How does a protein take hold of a surface where acidic side chains lie among basic and greasy ones? Covering a nonpolar group releases ordered water, but covering a charge is costly unless a polar partner is supplied. That problem is posed here by a patch of helix, strand and loop on a nucleotide-binding universal stress protein (UspA family) from Cohaesibacter, and the binder is a nanobody.

Target sequence: MVNKILVAIDIEHRDSAVRALKQAKLLAEACDAEIHVCFVLAYGFYDYVKPFLVEEVLKDTIANVKVELVGVIRQAGLSDEFVSRHVLKGGVHQQILLLAEKLKPAYIVLNGHSPDATSGVTGPVTAHIARLAPCNLLIVK

Starting nanobody: EVQLVESGGGLVQTGDSLRLSCAASGSTFSISAMAWFRQAPGKQRELVARVFTDFDIKYADFAKVRFTISRDTAKQTVYLQMSSLRPEDTAVYYCAVLIKQTEYWGQGTQVTVSS

Folding the sequences together gives this model.
């Protein structure tokens, strides 16, 4: 089985996301691992809008996120053509853990300490994942 | 120092099959992944298929049914079997490999599918 590394990033905090991906690159080099990057769109803000309007905003948002993911991956010095990308929606720690259960990575890599994040990986998310992760965890500060 | 040698391209007719090969050499490190990409005139390069060191394989939607990627790790070679070829499959096909998170590219081989 090929080793996998799952990197959960917050694209709104680009510098910390790039640092996390650079560390994941070092791990992948050492382990001959494939890299999986995810971003979780915490969609709770959209529950009260009409379904059609929410769907169109989500499509545009997901498209923008995909473009930003490619940029962050390239900035970290990774080959975006060989990195698997996952744009998820829902509860942040829940979606990361569900993906980890599916992928069974050797490591989950998170950027830590993000006191003012509006989405993505934050301190409380990191704490939940540290408690519940099924594999090794690397927190990149 | 890393060299990729692609072969098997050519001119074929609609409905024909074609097998592309790409042999990698010149690396002391293992090849993590091997892939085929294609670029049609005036279009952006796109993934056709990718294989990591075991059975993790990804296909583009257009390739899922008609194309098969495989690798021979002992020979450091990747293959693309293309069946039921169509004129829209006409493109330069590029081999690519990932070694220590660095990608290396072949020069490409032309596949032309006539009506």
């Amino acid at each position: 089985m090929v080793n996998k590394i799952l990197v959960a990033i917050d694209i709104e905090h680009r510098d910390s996301a790039v640092r996390a991906l650079k560390q994941a690159k070092l791990l992948a080099e050492a382990c001959d691992a494939e890299i999986h990057v995810c971003f979780v769109l915490a969609y709770g803000f959209y529950d009260y809008v009409k379904p059609f309007l929410v769907e169109e905003v989500l499509k545009d948002t997901i498209a923008n996120v995909k473009v930003e993911l490619v940029g962050v991956i390239r900035q970290a010095g990774l080959s975006d053509e060989f990195v698997s990308r996952h744009v998820l929606k829902g509860g942040v720690h829940q979606q990361i853990l569900l993906l980890a259960e599916k992928l069974k990575p050797a490591y989950i890599v998170l950027n830590g300490h993000s006191p003012d994040a509006t989405s993505g990986v934050t301190g409380p998310v990191t704490a939940h994942i540290a408690r519940l992760a099924p594999c090794n965890l690397l927190i990149v500060k | 120092e890393v060299q990729l040698v692609e072969s098997g391209g050519g001119l074929v007719q609609t409905g024909d099959s074609l097998r592309l090969s790409c042999a990698a050499s010149g690396s002391t490190f293992s090849i993590s992944a091997m892939a085929w990409f294609r670029q049609a005139p005036g279009k952006q390069r796109e993934l056709v298929a990718r294989v990591f060191t075991d059975f993790d394989i990804k296909y583009a939607d257009f390739a899922k049914v008609r194309f098969t990627i495989s690798r021979d790790t002992a020979k450091q070679t990747v293959y693309l079997q293309m069946s039921s070829l169509r004129p829209e499959d006409t493109a330069v096909y590029y081999c690519a490999v990932l070694i220590k998170q660095t990608e290396y590219w072949g020069q490409g081989t032309q596949v032309t599918v006539s009506s």

Every structure and every effect on binding is computed, not measured, and reflects a structure prediction model's judgment of the interface. Numbering runs sequentially along each chain, with no antibody scheme. Substitutions are always in the nanobody, whose binding loops are CDR1, CDR2 and CDR3.

What happens with glutamate in place of Phe52?

Prediction: The mutant scores far below the starting design. In CDR2, Phe52 rests against the target's Val2 and Glu34, whereas with glutamate the nanobody cannot be placed reliably. Losing a nonpolar surface and setting one acid beside another probably both contribute. Phe52 stays.

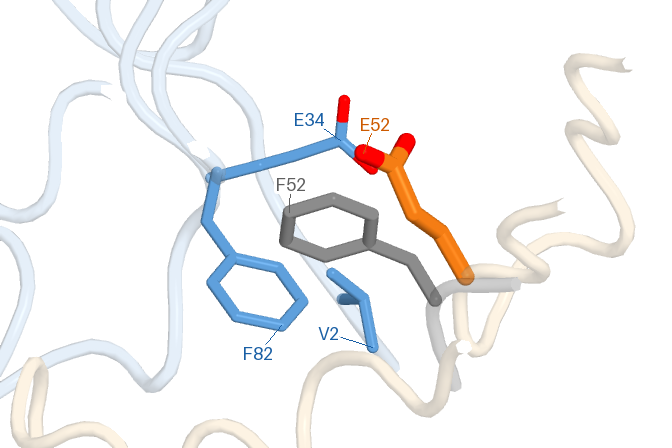
Glutamate in place of Phe52, with the old side chain gray, the new one orange, and target Val2, Glu34 and Phe82 blue. In every panel, a dashed line is a polar contact in that particular model; the text goes by what most predictions agree on, which may be fewer bonds.

What about tryptophan in place of Phe52, isoleucine in place of Val97 and proline in place of Leu98?

Prediction: This combination is computed to be strongly unfavorable, so the starting design stands. In CDR3, Leu98 lies against target Phe82, which Val97 only grazes. The mutant has no dependable binding geometry. Proline may distort the loop or tryptophan may crowd its neighbors, but their effects cannot be separated.

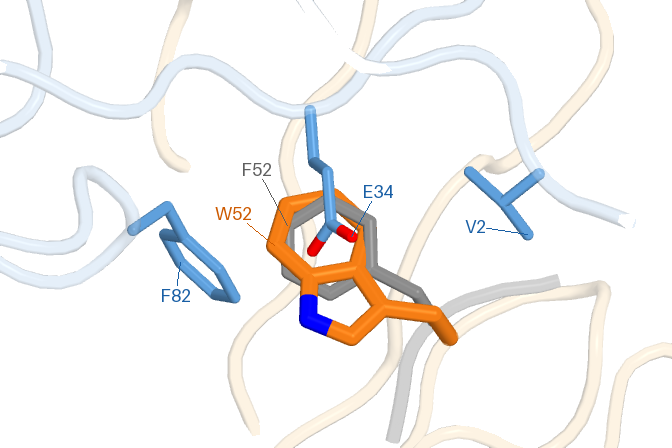
Tryptophan in place of Phe52, overlaid on the earlier pose, with target Val2, Glu34 and Phe82.

How does aspartate in place of Glu103 fare?

Prediction: It scores above the start and becomes the best design so far. Either acid at this CDR3 position hydrogen-bonds to target Ser79 and packs against Ser79 and Phe82. The difference appears in the framework, where Arg45 gains a salt bridge to target Glu81. The shorter side chain may let the nanobody settle differently beside that acid.

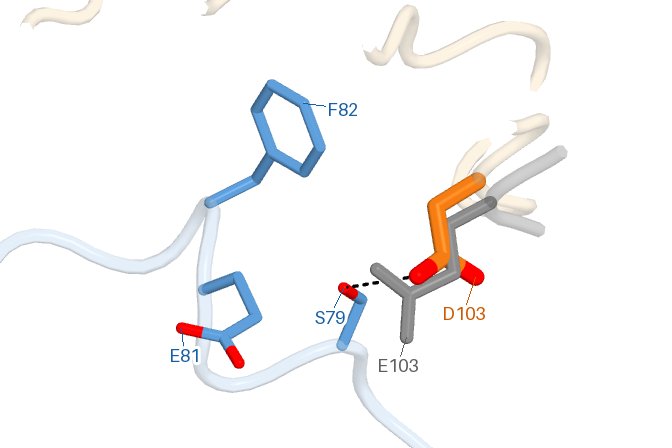
Aspartate in place of Glu103, with target Ser79, Glu81 and Phe82.

With Asp103 kept, what follows from glycine in place of Phe55 and methionine in place of Gln101?

Prediction: The pair scores below the best design so far and is dropped. Gln101 in CDR3 touches the target's Ala28 and Glu29 and hydrogen-bonds to the backbone of its Ala33, while Phe55 in CDR2 has no lasting contact. The mutant's placement is uncertain. Methionine cannot reproduce an amide's hydrogen bonding, though glycine might also loosen CDR2.

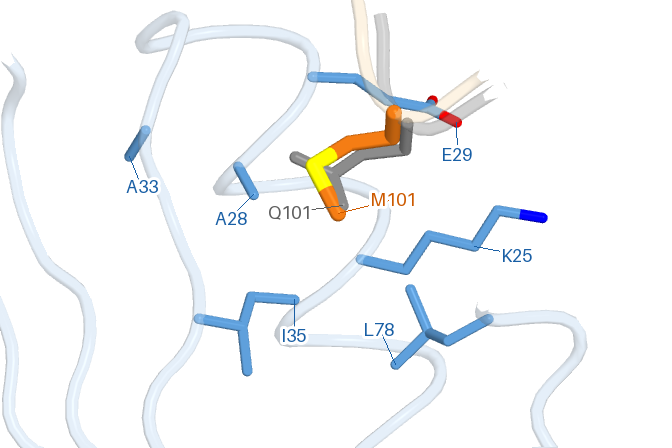
Methionine in place of Gln101, with target Lys25, Ala28, Glu29 and Ala33.

What is the effect of glycine in place of Ser30 and arginine in place of Asp103?

Prediction: The change is computed to be favorable, and both substitutions are kept. Arg103 gives up the hydrogen bond to target Ser79 but forms a salt bridge with Glu81 and stays against Phe82. In CDR1, Gly30 loses serine's hydrogen bond to target Asp32, which now pairs with the nanobody's Lys100. That lysine also bonds to the backbone of target Glu29, and framework Leu47 reaches target Glu81, while the nanobody's Arg45, Thr53 and Ala96 lose contacts. Better charge matching is a plausible cause, although neither substitution is tested alone.

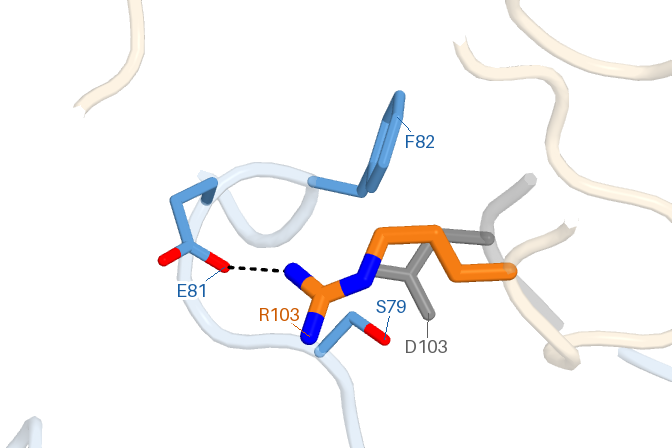
Arginine in place of Asp103, with target Ser79, Glu81 and Phe82.

How does this design respond to tryptophan in place of Phe52 and glutamine in place of Arg103?

Prediction: The mutant scores far below it and is set aside. Tryptophan meets target Glu34 and Phe82, just as phenylalanine does. Gln103 hydrogen-bonds to target Ser79 but loses the Glu81 salt bridge and the Phe82 contact, and the bridge from nanobody Lys100 to target Asp32 also goes. The lost charge pairs seem the likelier cause, but tryptophan may share the blame.

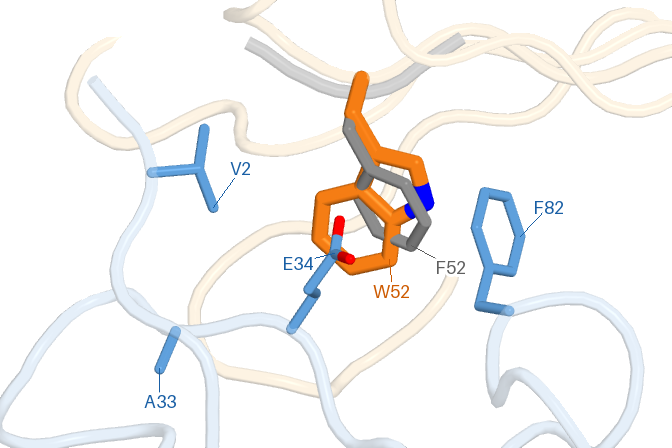
Tryptophan in place of Phe52, with target Val2, Ala33, Glu34 and Phe82.

What comes of glycine in place of Ala33, leucine in place of Phe52 and asparagine in place of Thr53?

Prediction: Together they score above the best design so far and are carried forward. Gly33 and Leu52 make less contact with target Phe82, but CDR2 engages more fully elsewhere. Asn53 packs against target Val2, the backbones of Asn53 and Asp54 hydrogen-bond to target Glu34, and Asp54 leans on target Lys4. The nanobody's Asp56 no longer sits close to target Glu34 and bonds to Ser84. Smaller side chains may let the loop approach the target's strands.

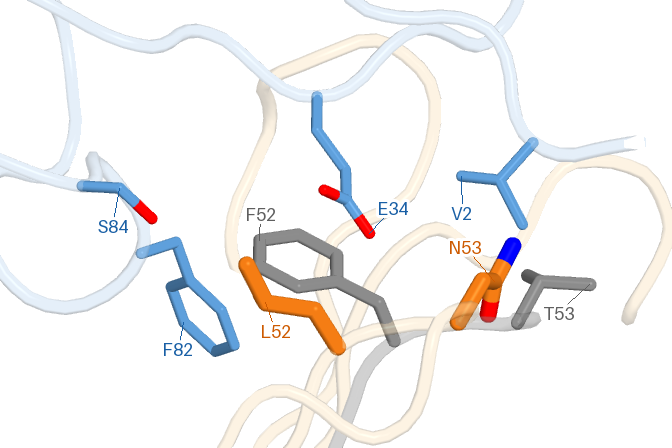
Leucine in place of Phe52 and asparagine in place of Thr53, with target Val2, Glu34, Phe82 and Ser84.

Where do leucine in place of Met34 and aspartate in place of Lys58 lead?

Prediction: They are computed to be unfavorable, and neither is kept. Aspartate removes a like-charge encounter between CDR2 and target Arg85, yet hardly reaches that arginine. Either residue at CDR1 position 34 only brushes target Phe82. Meanwhile the nanobody's Arg50, Asn53 and Asp54 lose contacts with target Phe82, Glu34 and Lys4, respectively, which may outweigh the relief from repulsion.

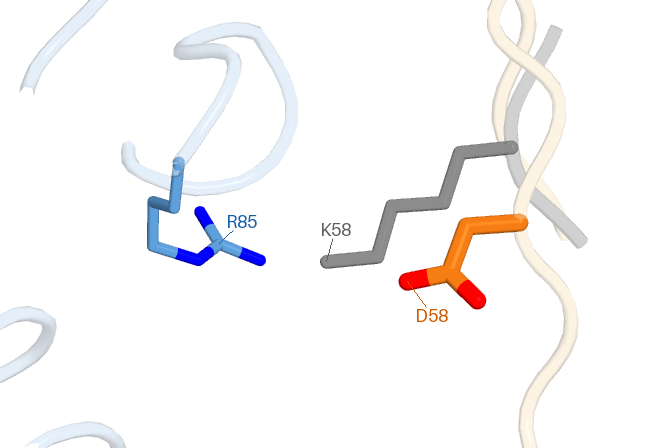
Aspartate in place of Lys58, with target Arg85.

What does glutamate in place of Asp54 do?

Prediction: This mutant scores below the best design so far, so Asp54 remains. Aspartate touches target Val2, forms a salt bridge with Lys4 and bonds through its backbone to Glu34. Glutamate holds no steady contact, and nanobody Asp56 again lies near target Glu34. Since the charge is unchanged, the extra length probably fits poorly.

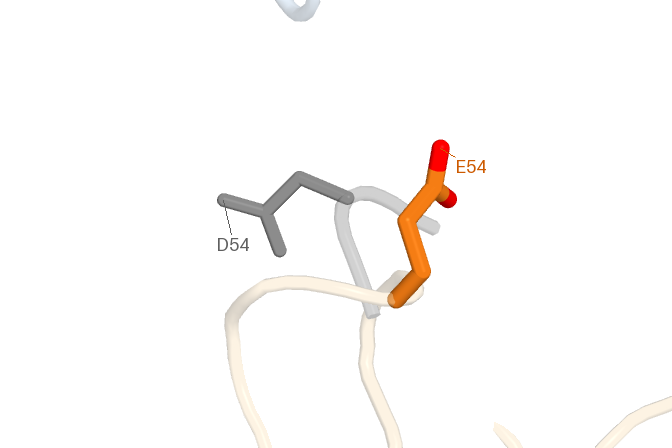
Glutamate in place of Asp54, with the earlier nanobody overlaid on the new pose.

How is phenylalanine in place of Ser32 received?

Prediction: It is computed to be highly unfavorable and is discarded. This CDR1 serine scarcely reaches target Asp32 and Glu34. The ring does pack against Glu34, but nanobody Asn53 loses its backbone bond to that residue, and nanobody Asp54 loses its salt bridge to target Lys4. Bulk in one loop appears to disturb the next.

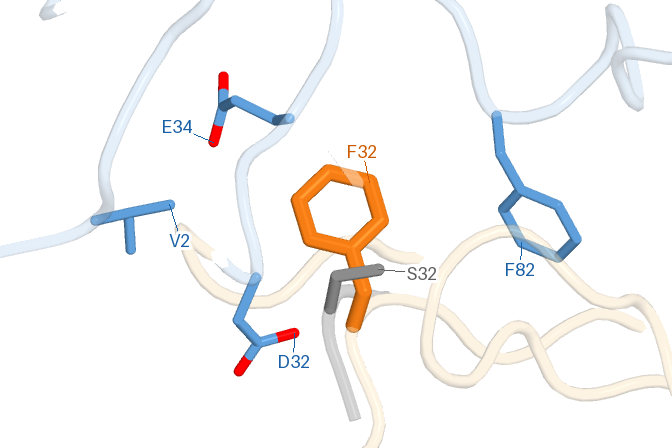
Phenylalanine in place of Ser32, with target Val2, Asp32, Glu34 and Phe82.

What results from arginine in place of Gly33 and threonine in place of Asn53?

Prediction: The mutant scores about level with the best design so far, which is retained. Arg33 forms a salt bridge with target Asp32 and lies against Glu34 and Phe82, while Thr53 adds a hydrogen bond to target Glu34. However, nanobody Arg50 no longer packs against target Phe82, nor Asp54 against target Val2 and Lys4. The gains and losses seem to cancel.

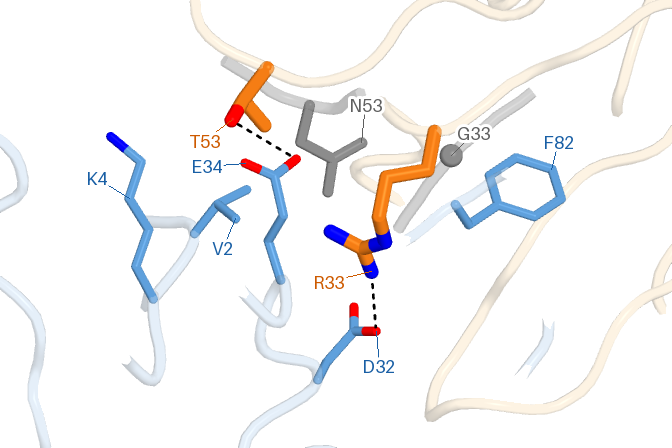
Arginine in place of Gly33 and threonine in place of Asn53, with target Val2, Asp32, Glu34 and Phe82.

What about tyrosine in place of Ser32, glutamine in place of Met34 and lysine in place of Arg103?

Prediction: The trio scores far below the best design so far and is not adopted. Lys103 preserves arginine's contacts with target Glu81 and Phe82, and Gln34 remains peripheral. Tyr32 meets target Ala33 and Glu34 and bonds to the Ile35 backbone, but CDR2 loses contacts with target Glu34 and Lys4. The resemblance to the Phe32 mutant points to the aromatic ring, without proving it responsible.

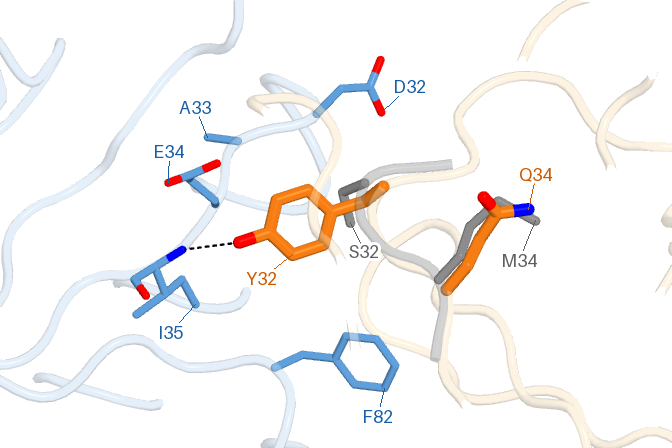
Tyrosine in place of Ser32 and glutamine in place of Met34, with target Ala33, Glu34, Ile35 and Phe82.

How do threonine in place of Ser32 and serine in place of Asp54 fare?

Prediction: This pair scores above the best design so far, and both are adopted. Thr32 nestles against target Asp32 and Ala33. Ser54 forfeits the salt bridge to target Lys4 but offers Glu34 a hydrogen bond where there was a like charge. Nanobody Asn53 loses its backbone bond, while Leu52 gains contact with target Phe82 and Arg103 bonds to target Ser79. Modest added packing and reduced repulsion could both contribute.

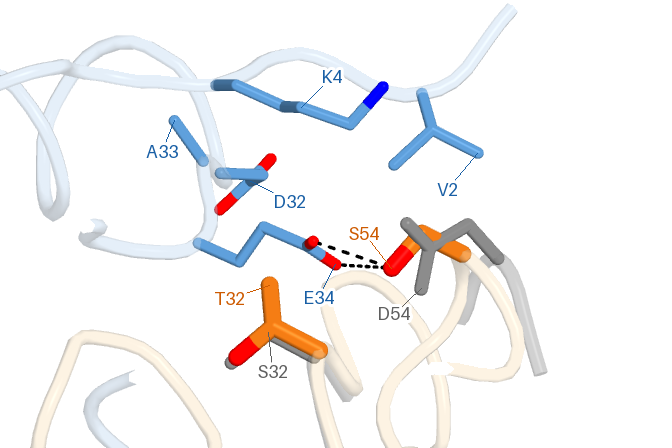
Threonine in place of Ser32 and serine in place of Asp54, with target Lys4, Asp32, Ala33 and Glu34.

What happens with glycine in place of Arg50?

Prediction: The substitution is computed to be very unfavorable, and arginine stays. From CDR2, Arg50 hydrogen-bonds to the backbone of target Glu81 and lies along Glu81 and Phe82. Glycine keeps none of this, the nanobody shifts, and its Lys100, Gln101 and Arg103 all lose packing. Arg50 thus appears to position CDR3 as well as making its own contacts.

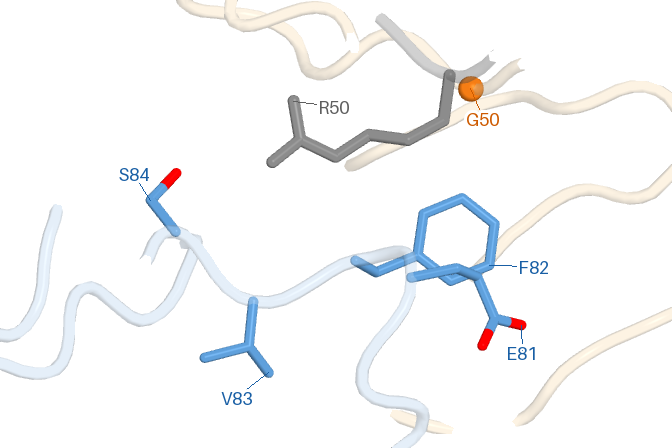
Glycine in place of Arg50, with target Glu81, Phe82, Val83 and Ser84.

What is the effect of glycine in place of Arg103?

Prediction: The mutant scores far below the best design so far, which stands. Arginine engages target Ser79, Glu81 and Phe82, and without it no convincing arrangement emerges. Glycine removes charge, hydrogen bonding and packing at once and may slacken the loop, so the loss cannot be assigned to charge alone.

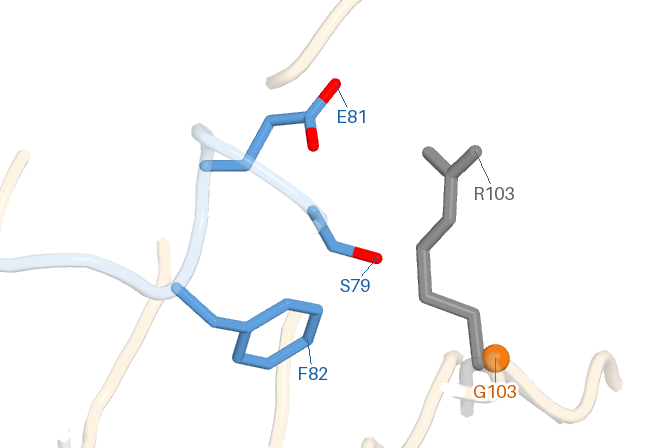
Glycine in place of Arg103, overlaid on the earlier pose, with target Ser79, Glu81 and Phe82.

What follows from lysine in place of Arg50, histidine in place of Leu98 and asparagine in place of Lys100?

Prediction: The set is computed to be strongly unfavorable and is dropped. Arg50 and Leu98 both press on target Phe82, while Lys100 links to target Glu29 and Asp32. The mutant cannot be positioned with confidence. A smaller basic group, a more polar neighbor for the ring and a lost salt bridge are all possible causes.

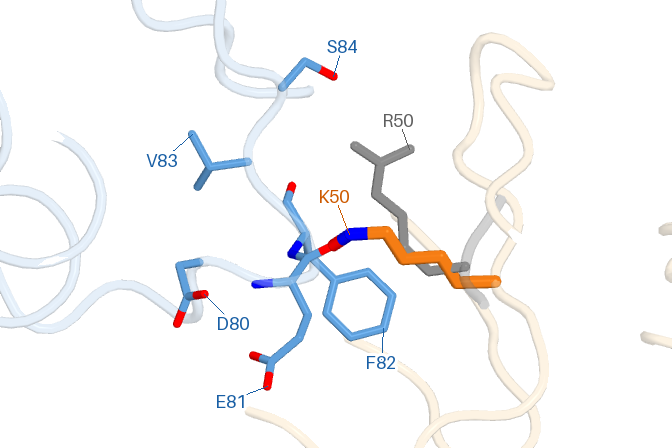
Lysine in place of Arg50, with target Asp80, Glu81, Phe82 and Ser84.

What comes of isoleucine in place of Gly33 and phenylalanine in place of Leu52?

Prediction: This mutant scores far below the best design so far, and neither substitution is kept. Gly33 skims target Phe82, and Leu52 fits against target Glu34 and Phe82. Enlarging both leaves no trustworthy pose. Joint crowding or isoleucine's branching may be responsible, since arginine at position 33 is tolerated in an earlier mutant that retains Leu52.

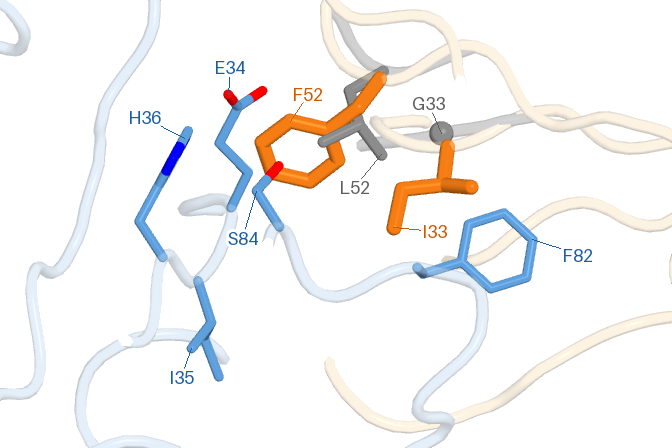
Isoleucine in place of Gly33 and phenylalanine in place of Leu52, overlaid on the earlier pose, with target Glu34, His36 and Phe82.

The best design overall carries Gly30, Thr32, Gly33, Leu52, Asn53, Ser54 and Arg103. It scores far above the start, and its interface is predicted with confidence.

Final nanobody: EVQLVESGGGLVQTGDSLRLSCAASGSTFGITGMAWFRQAPGKQRELVARVLNSFDIKYADFAKVRFTISRDTAKQTVYLQMSSLRPEDTAVYYCAVLIKQTRYWGQGTQVTVSS

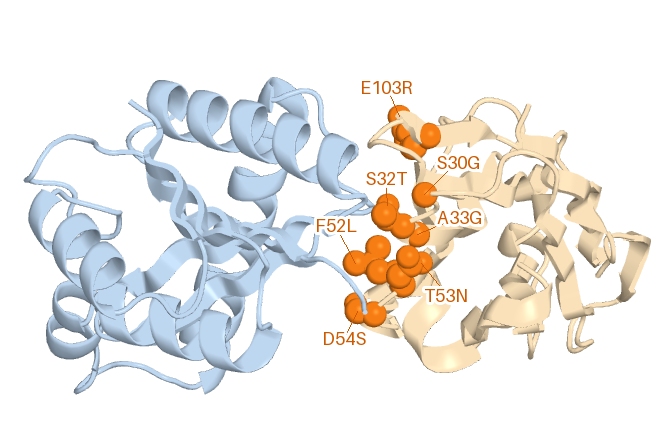
The final complex, with the target pale blue, the nanobody pale orange and side chains that differ from the start as orange spheres.

The predictions favor a binder that surrounds the target's Phe82 with packing surface and gives the nearby acids polar partners. The nanobody's Ala35, Leu52 and Leu98 meet that ring, and framework Phe37 and Leu47 cover target Glu81. Arginines at binder positions 50 and 103 engage both target residues, and reducing either to glycine is heavily penalized. Toward the target's helix, the favored design keeps a positive Lys100 for target Asp32 and the Gln101 amide for the target's Ala33 backbone, though neither is tested alone.

Around target Glu34, the predictions prefer modest side chains in the binder: threonine at 32, glycine at 33, leucine at 52 and neutral polar residues at 53 and 54, all supported in combinations. They argue against aromatic rings at binder position 32 and glutamate at 52 or 54, and against adding a contact at the cost of those CDR2 already makes.